# Designing a minibinder against an exposed strand of a YbbR family protein

An exposed β-strand poses a particular chemical problem. Its backbone offers hydrogen bonds to almost any partner strand, so recognition also depends on fitting the nonpolar and charged side chains around it. On this target, a YbbR family protein from an unclassified Hydrogenobaculum, the site combines such a strand with a neighbouring strand and a helical patch.

Target sequence: MVKSKDFMAFSKDIIIKDWQLKLLALFISVGLWLYVNYGNYVPIEVYKTVHVKHKSKDYVYIVEPKNVILSVLVVDRVLNPKTLRDTKAYINARTLKTGINIAKVNIEAPIPFLVKPNLSKPTYVRVFVKKKR

Starting minibinder, 76 residues: DDDNVFAVRKPREDDGRLEYVVAFYAFDDDGEPRTFKERVSADDLLAALDRIVEDARADGFDVDEDKVAAVRRAVQ

The predicted pose of the binder on its target:
Amino acid sequence: MVKSKDFMAFSKDIIIKDWQLKLLALFISVGLWLYVNYGNYVPIEVYKTVHVKHKSKDYVYIVEPKNVILSVLVVDRVLNPKTLRDTKAYINARTLKTGINIAKVNIEAPIPFLVKPNLSKPTYVRVFVKKKR
Amino acid sequence: DDDNVFAVRKPREDDGRLEYVVAFYAFDDDGEPRTFKERVSADDLLAALDRIVEDARADGFDVDEDKVAAVRRAVQ
């Protein structure tokens, strides 16, 4: 007594209804995935020695403290040992005078926009500049 | 000199997770990374740091005492 046309109509209604719900679930799942992953920056503190850039061969530069904490935001996908190795702390020697200086620590990020420098702890370091000989 | 890296990931305040990740990233003579890391609570940070340093030295990696001291000060 089952009519094949009625069964086909009933099956189409179920499939269409289920398909709309499955598409909705897919969109919600994709949206949640994008929300979780897009712009997902991980705050991390990296311990680095302060480099002195543009040093003169005629001078000795003594930085205190020589180690600083770099706070950076790293996109999760590029968070790996090499990215952290290539994140560097530096000061610029061009503005330094003989004697005691206060210099701002700069953060060199290896991948623009994927590694965002935040701050250094401390932000400023003492640099003693002494002429050789 | 700066090839080997200490890193600390703090838990987010409103995340509900209270676990830190303490890591030491070393690079061998071939340039291949070797990771020493632990996920621990705040109370165990110093112990985790000491274990990581011990394990790295046992494997023959150079560990800068000045950097260890800096990490130790920061996690106290």

The binder's first strand pairs with the target backbone at Glu45 and Tyr47. Its second and third strands cover the helical patch between target Pro81 and Arg85, while its second helix runs past target Tyr47, Lys48 and Lys66. All structures and binding effects here are predictions, and experiments might show something different. Each round is compared with the baseline, the best design so far.

## The pairing strand and the N-terminus

Round 1 tries A7I, which underperforms the starting design in silico by a wide margin. Ala7, in the binder's first strand, rests against target Ile44. Isoleucine keeps that contact and reaches target Leu84, and new contacts appear elsewhere, but binder Asp3 loses target Arg85 and binder Val5 loses target Lys48. The branched side chain may shift how the strand sits.

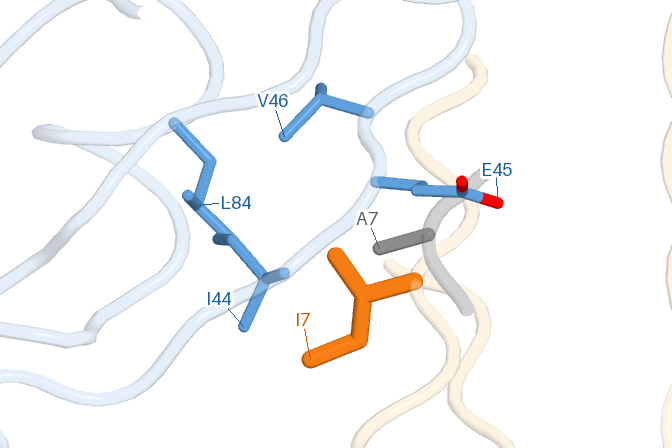
A7I beside target Ile44, Glu45, Val46 and Leu84, with the old side chain in gray, the new one in orange and target residues in blue. Throughout, dashed lines are the polar contacts of just the one model drawn; the text counts only contacts that most of the models share.

With D1I, round 2 also underperforms. Binder Asp1 only grazes target His51, and isoleucine finds no lasting partner. Leaving a nonpolar group exposed on the terminal loop may be unfavorable, though the contacts explain little.

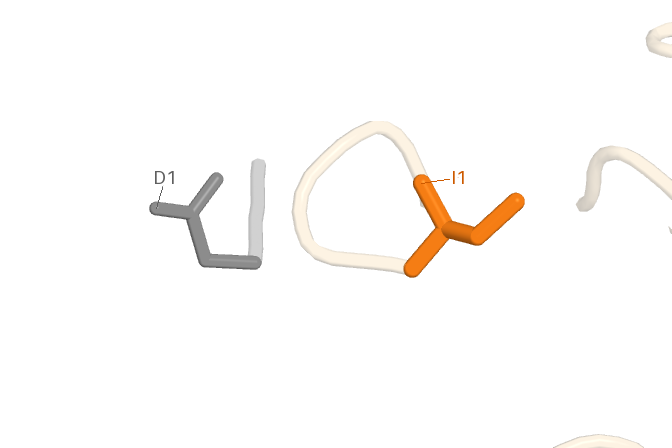
D1I, with the old binder laid onto the new pose and no target residue near enough to draw.

## Around target Tyr47 and Lys66

Round 3 brings A74M and underperforms in silico. Ala74, in the binder's second helix, lies against target Tyr47. Methionine retains this contact and extends to target Ile69, but the extra reach perhaps fails to repay the cost of confining a long, flexible chain.

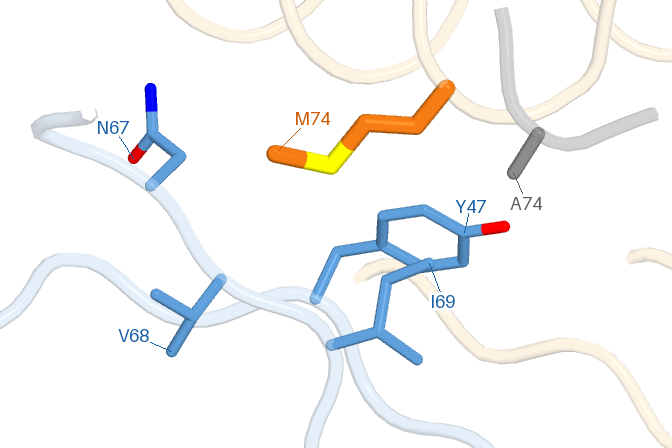
A74M with target Tyr47, Asn67, Val68 and Ile69.

In round 4, D66E performs about level with the baseline and is not kept. Binder Asp66, on the same helix, both packs against target Lys66 and forms a salt bridge with it. Glutamate preserves only the salt bridge, suggesting that charge matters more here than close fit.

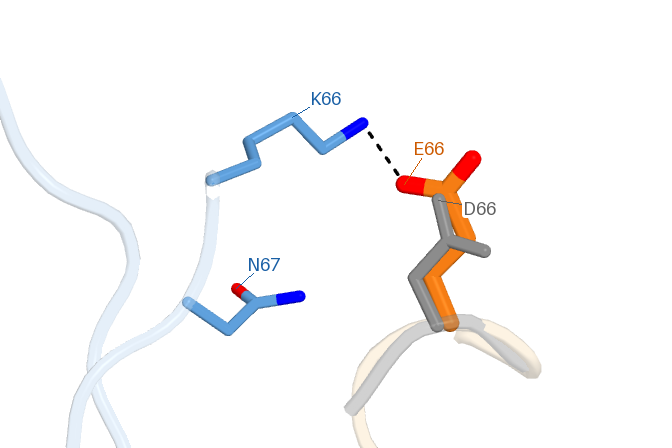
D66E with target Lys66 and Asn67.

V8A, in round 5, underperforms heavily. Val8 in the binder's first strand makes a backbone hydrogen bond with target Glu45 and leans on target Tyr47. Alanine keeps the bond but loses the ring, and binder Asp66 stops packing against target Lys66. Backbone pairing apparently needs the support of a nonpolar side chain larger than a methyl group.

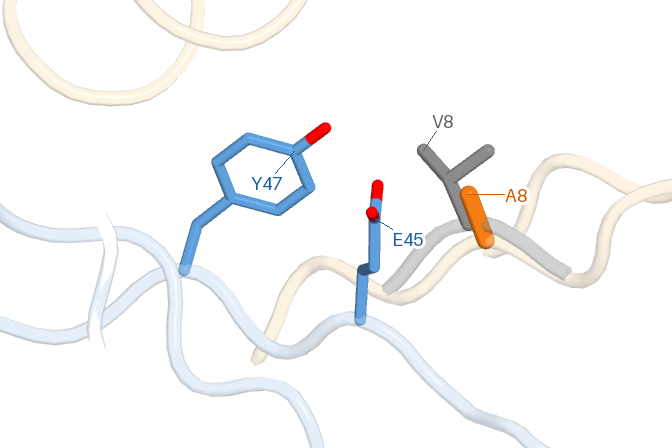
V8A with target Glu45 and Tyr47.

## The binder's sheet and the charged flank of its helix

Round 6 tests F36Y, which roughly matches the baseline in silico and is not retained. Neither ring at this third-strand position makes steady contact with the target, consistent with an added hydroxyl mattering little.

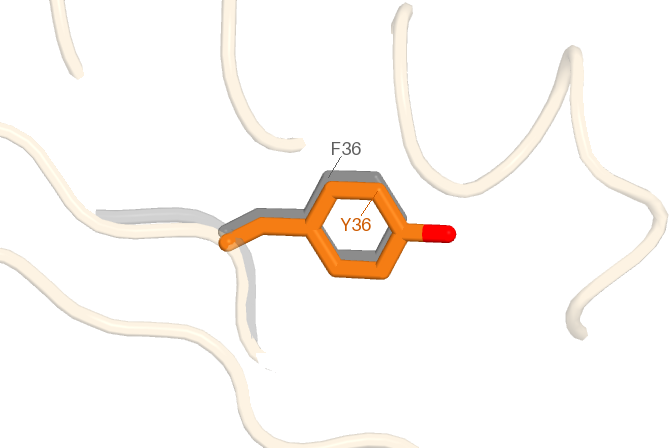
F36Y, with no target residue close enough to be shown.

Round 7 combines F6M+Y25R and underperforms by a large margin. In the baseline, binder Phe6 meets target Tyr47 through both backbone and side chain, and binder Tyr25 covers target Pro81 and Leu84. The variant cannot be placed reliably on the target. Losing either aromatic ring, or bringing a charge to a nonpolar patch, could be responsible.

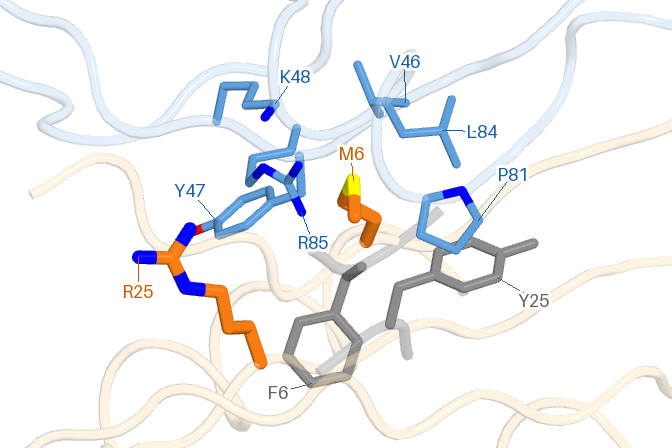
F6M+Y25R with target Val46, Tyr47, Lys48, Pro81, Leu84 and Arg85.

A7V+K67D greatly underperforms in round 8. Binder position 7 trades target Ile44 for Leu84. On the helix, Lys67 lies along target Lys48, whereas aspartate only brushes target Thr49 and Asn67. Binder Asp3 and Val5 also lose their packing against the helical patch. The disturbance recalls round 1 and may again reflect branching at position 7, but the shortening and charge reversal at position 67 could matter as much.

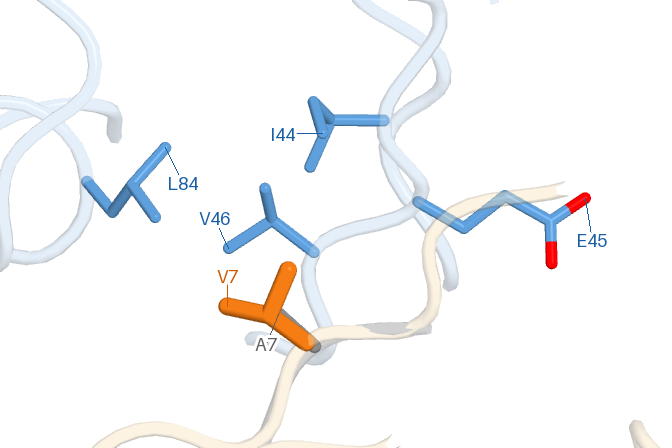
A7V with target Ile44, Glu45, Val46 and Leu84.

Round 9 reverses a charge with D66K and underperforms in silico. The salt bridge from binder Asp66 to target Lys66 disappears, and the new lysine has no stable contact. Together with the tolerance for glutamate, this points to a preference for an acid.

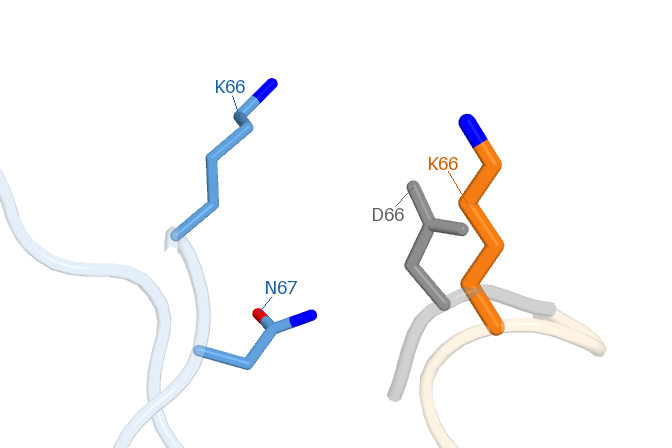
The binder's D66K substitution with target Lys66 and Asn67.

For Y25W in round 10, the computed result is essentially a tie. The larger ring on the second strand keeps target Pro81 and Leu84 and adds Leu79. Binder Asp2 and Asp3 form new polar interactions with target Arg85, while binder Val5 loses target Lys48 and Leu84. Gains and losses may cancel, and the starting design remains the baseline.

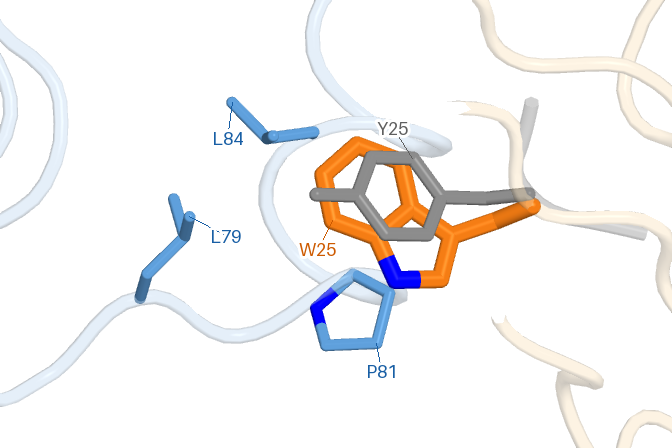
Y25W with target Leu79, Pro81 and Leu84.

## The second helix against the target's strands

Round 11 combines K10R+A70F and outperforms the baseline in silico. In the loop after the binder's first strand, arginine keeps lysine's salt bridge to target Glu45, adds packing against it, and no longer sits near the like charge of target Lys121. On the helix, Ala70 scarcely reaches target Tyr47 and Asn67, whereas phenylalanine covers both, along with Val68 and Ile69. Binder Lys67 gains a hydrogen bond to target Thr49, although Asp66 loses its packing against target Lys66. Better charge placement and greater burial are both plausible causes. The two substitutions carry forward together.

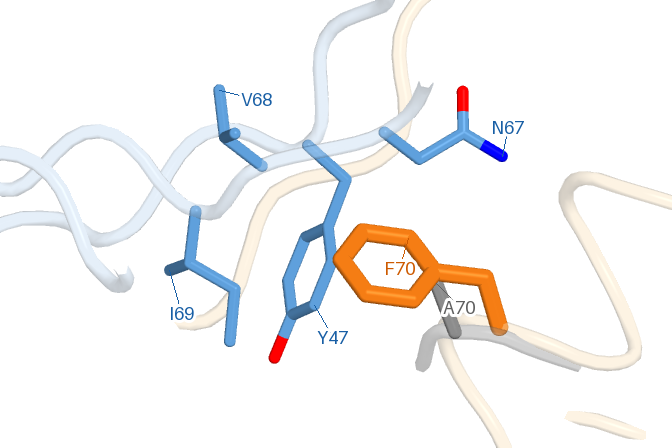
A70F with target Tyr47, Asn67, Val68 and Ile69.

Against this new baseline, F70A+V71I underperforms in round 12. Alanine at binder position 70 retains only a glancing contact with target Tyr47, while Ile71 meets that ring as valine does. Binder Arg10 also comes near target Lys121, and Asp66 regains its packing. Lost coverage at position 70 is a likely cause, though isoleucine may contribute.

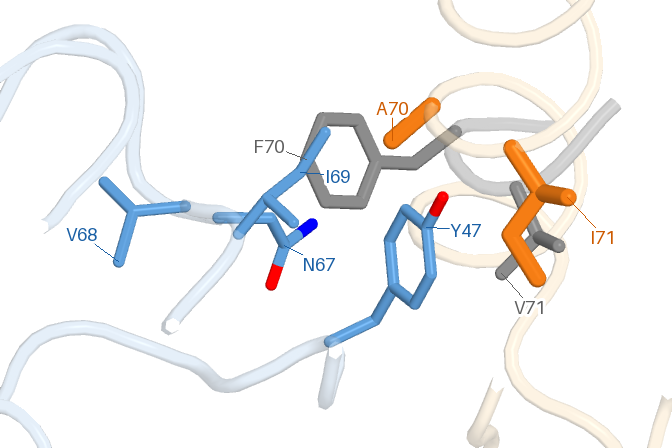
F70A+V71I with target Tyr47, Asn67, Val68 and Ile69.

Round 13, R9L+F70A, underperforms severely. Binder position 70 again gives up its broad contact, and first-strand position 9 switches from target Val42 to Ile44. The steeper fall than in round 12 hints that Leu9 is less well tolerated than Ile71, although neither is tested alone.

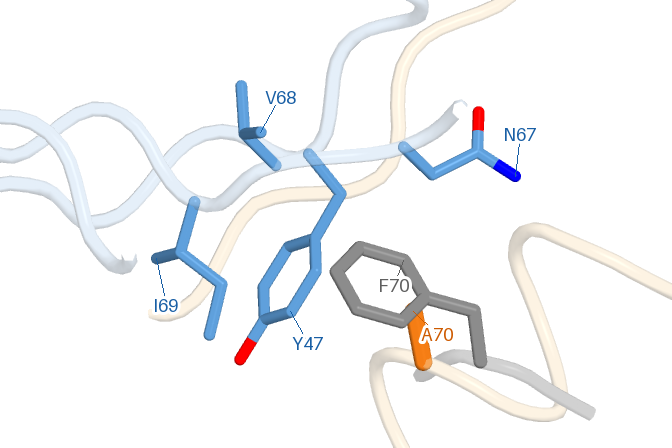
F70A with target Tyr47, Asn67, Val68 and Ile69.

In round 14, K67R strongly underperforms in silico. Binder Lys67 lies against target Lys48 and Asn67 and hydrogen-bonds to Thr49. With arginine, no dependable bound arrangement emerges. Since the charge is unchanged, the longer side chain or its broad guanidinium group may be a poor fit for the space that lysine occupies.

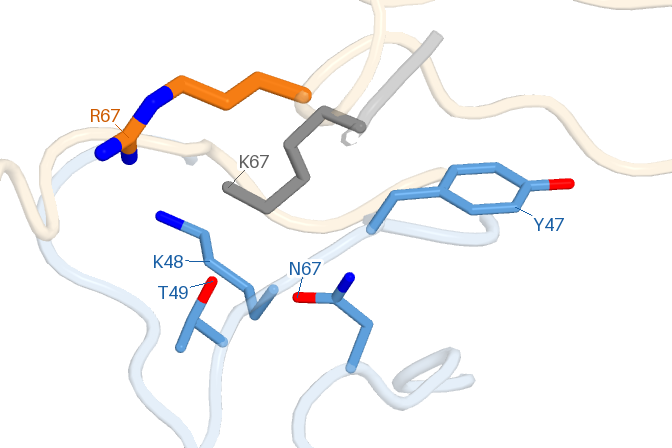
K67R, with the variant laid onto the earlier design's pose beside target Tyr47, Lys48, Thr49 and Asn67.

F70L outperforms the baseline in silico in round 15. Leucine touches the same target residues as phenylalanine: Tyr47, Asn67, Val68 and Ile69. The contacts therefore do not explain the gain, though a smaller aliphatic group may settle more easily against the two strands. Leu70 joins Arg10 in the baseline.

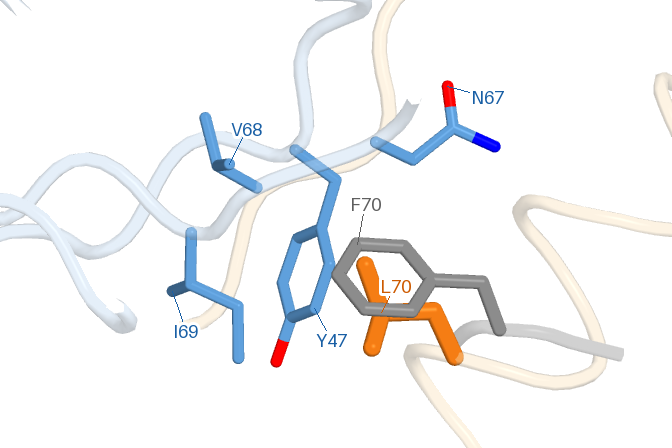
F70L with target Tyr47, Asn67, Val68 and Ile69.

Round 16 applies D1Y+K67L, and the pair underperforms. Binder position 1 has no steady partner before or after. Leu67 keeps target Lys48 and Asn67 and adds Tyr47, but its side chain cannot hydrogen-bond to Thr49. That loss may outweigh both the added packing and a new bond from binder Arg12 to the backbone of target Tyr41, although an effect of Tyr1 cannot be excluded.

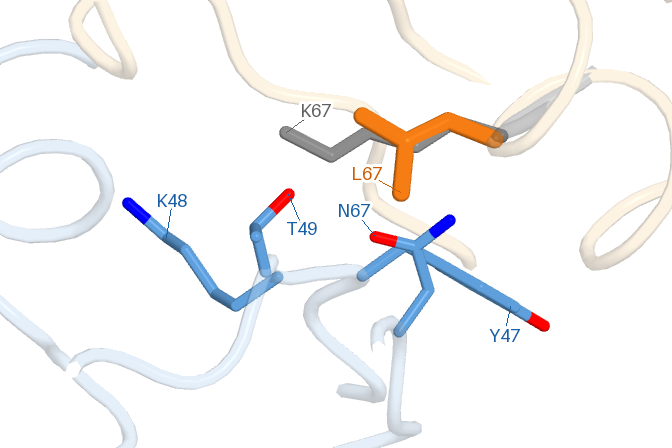
K67L with target Tyr47, Lys48, Thr49 and Asn67.

## Aromatic contacts with the helical patch and Tyr47

With F27Q+A74L, round 17 underperforms by a wide margin. Phe27 on the binder's second strand spans target Pro81, Lys82 and Arg85, of which glutamine retains only Arg85. Helix position 74 moves from target Tyr47 to Glu45. Binder Ala7 also loses target Ile44, and binder Pro33 loses target Pro81. Removing the ring, enlarging position 74, or both may unsettle the wider interface.

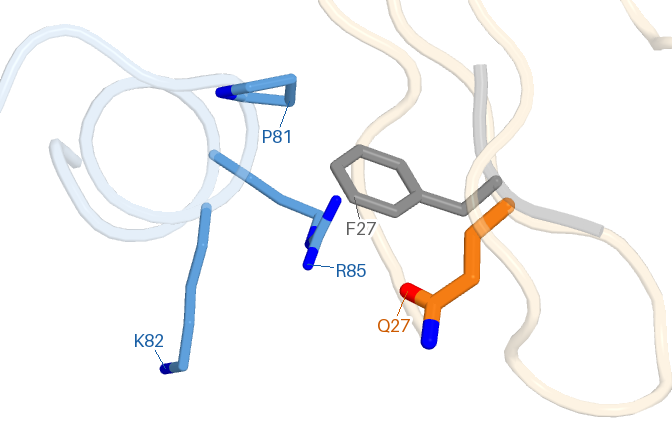
F27Q with target Pro81, Lys82 and Arg85.

Round 18 tests D2I+F6Y, which greatly underperforms in silico. In the baseline, binder Asp2 hydrogen-bonds to target Thr49, and Phe6 pairs with and rests against target Tyr47. The variant's placement is too uncertain to assign contacts. Isoleucine removes a hydrogen-bonding side chain and tyrosine adds a hydroxyl that may be hard to accommodate, but their effects cannot be separated.

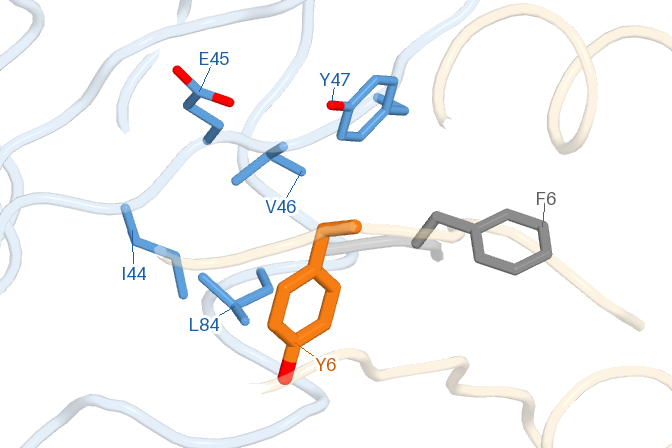
F6Y, with the variant laid onto the earlier design's pose beside target Ile44, Glu45, Val46, Tyr47 and Leu84.

## What the site asks of a binder

The best design is that of round 15, which carries K10R+A70L relative to the start and far outperforms it in silico, with a confidently predicted interface.

Final sequence: DDDNVFAVRRPREDDGRLEYVVAFYAFDDDGEPRTFKERVSADDLLAALDRIVEDARADGFDVDEDKVALVRRAVQ

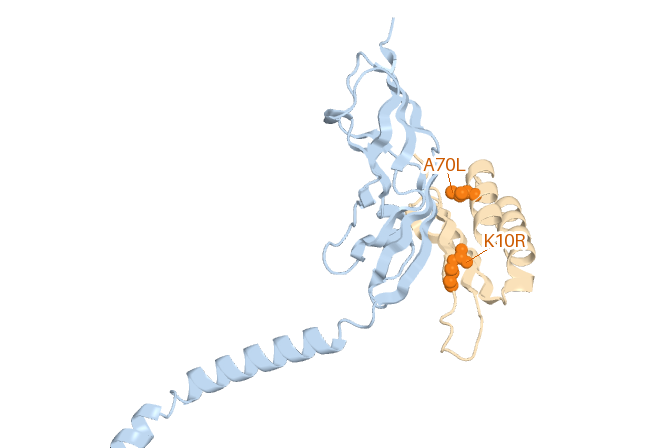
The whole final complex, with the target in pale blue, the binder in pale orange and the side chains changed by K10R+A70L as orange spheres.

The predictions favor a binder strand paired with target Glu45 and Tyr47, with nonpolar side chains gathered around the Tyr47 ring. Binder Phe6, Val8, Leu70, Val71 and Ala74 provide that cover. Size matters at individual positions: valine does better than alanine at 8, leucine better than phenylalanine at 70, and alanine better than isoleucine at 7 or methionine at 74. Over the helical patch, the favored design keeps aromatic rings at binder positions 25 and 27. Tryptophan is tolerated at 25, while the evidence for Phe27, as for Phe6, comes only from paired substitutions.

Around this core, the predictions favor an acid at binder position 66 facing target Lys66, and lysine at binder position 67 reaching target Thr49. The best design also places Arg10 against target Glu45, though its separate contribution is unknown. The changes to avoid are added bulk at positions 7 and 74, trimming Val8, a positive charge at 66, replacing Lys67 even with arginine, and hydrophobic residues at the N-terminus. Touching more of this target does not by itself improve predicted binding, which appears to depend on how well each side chain fits its place.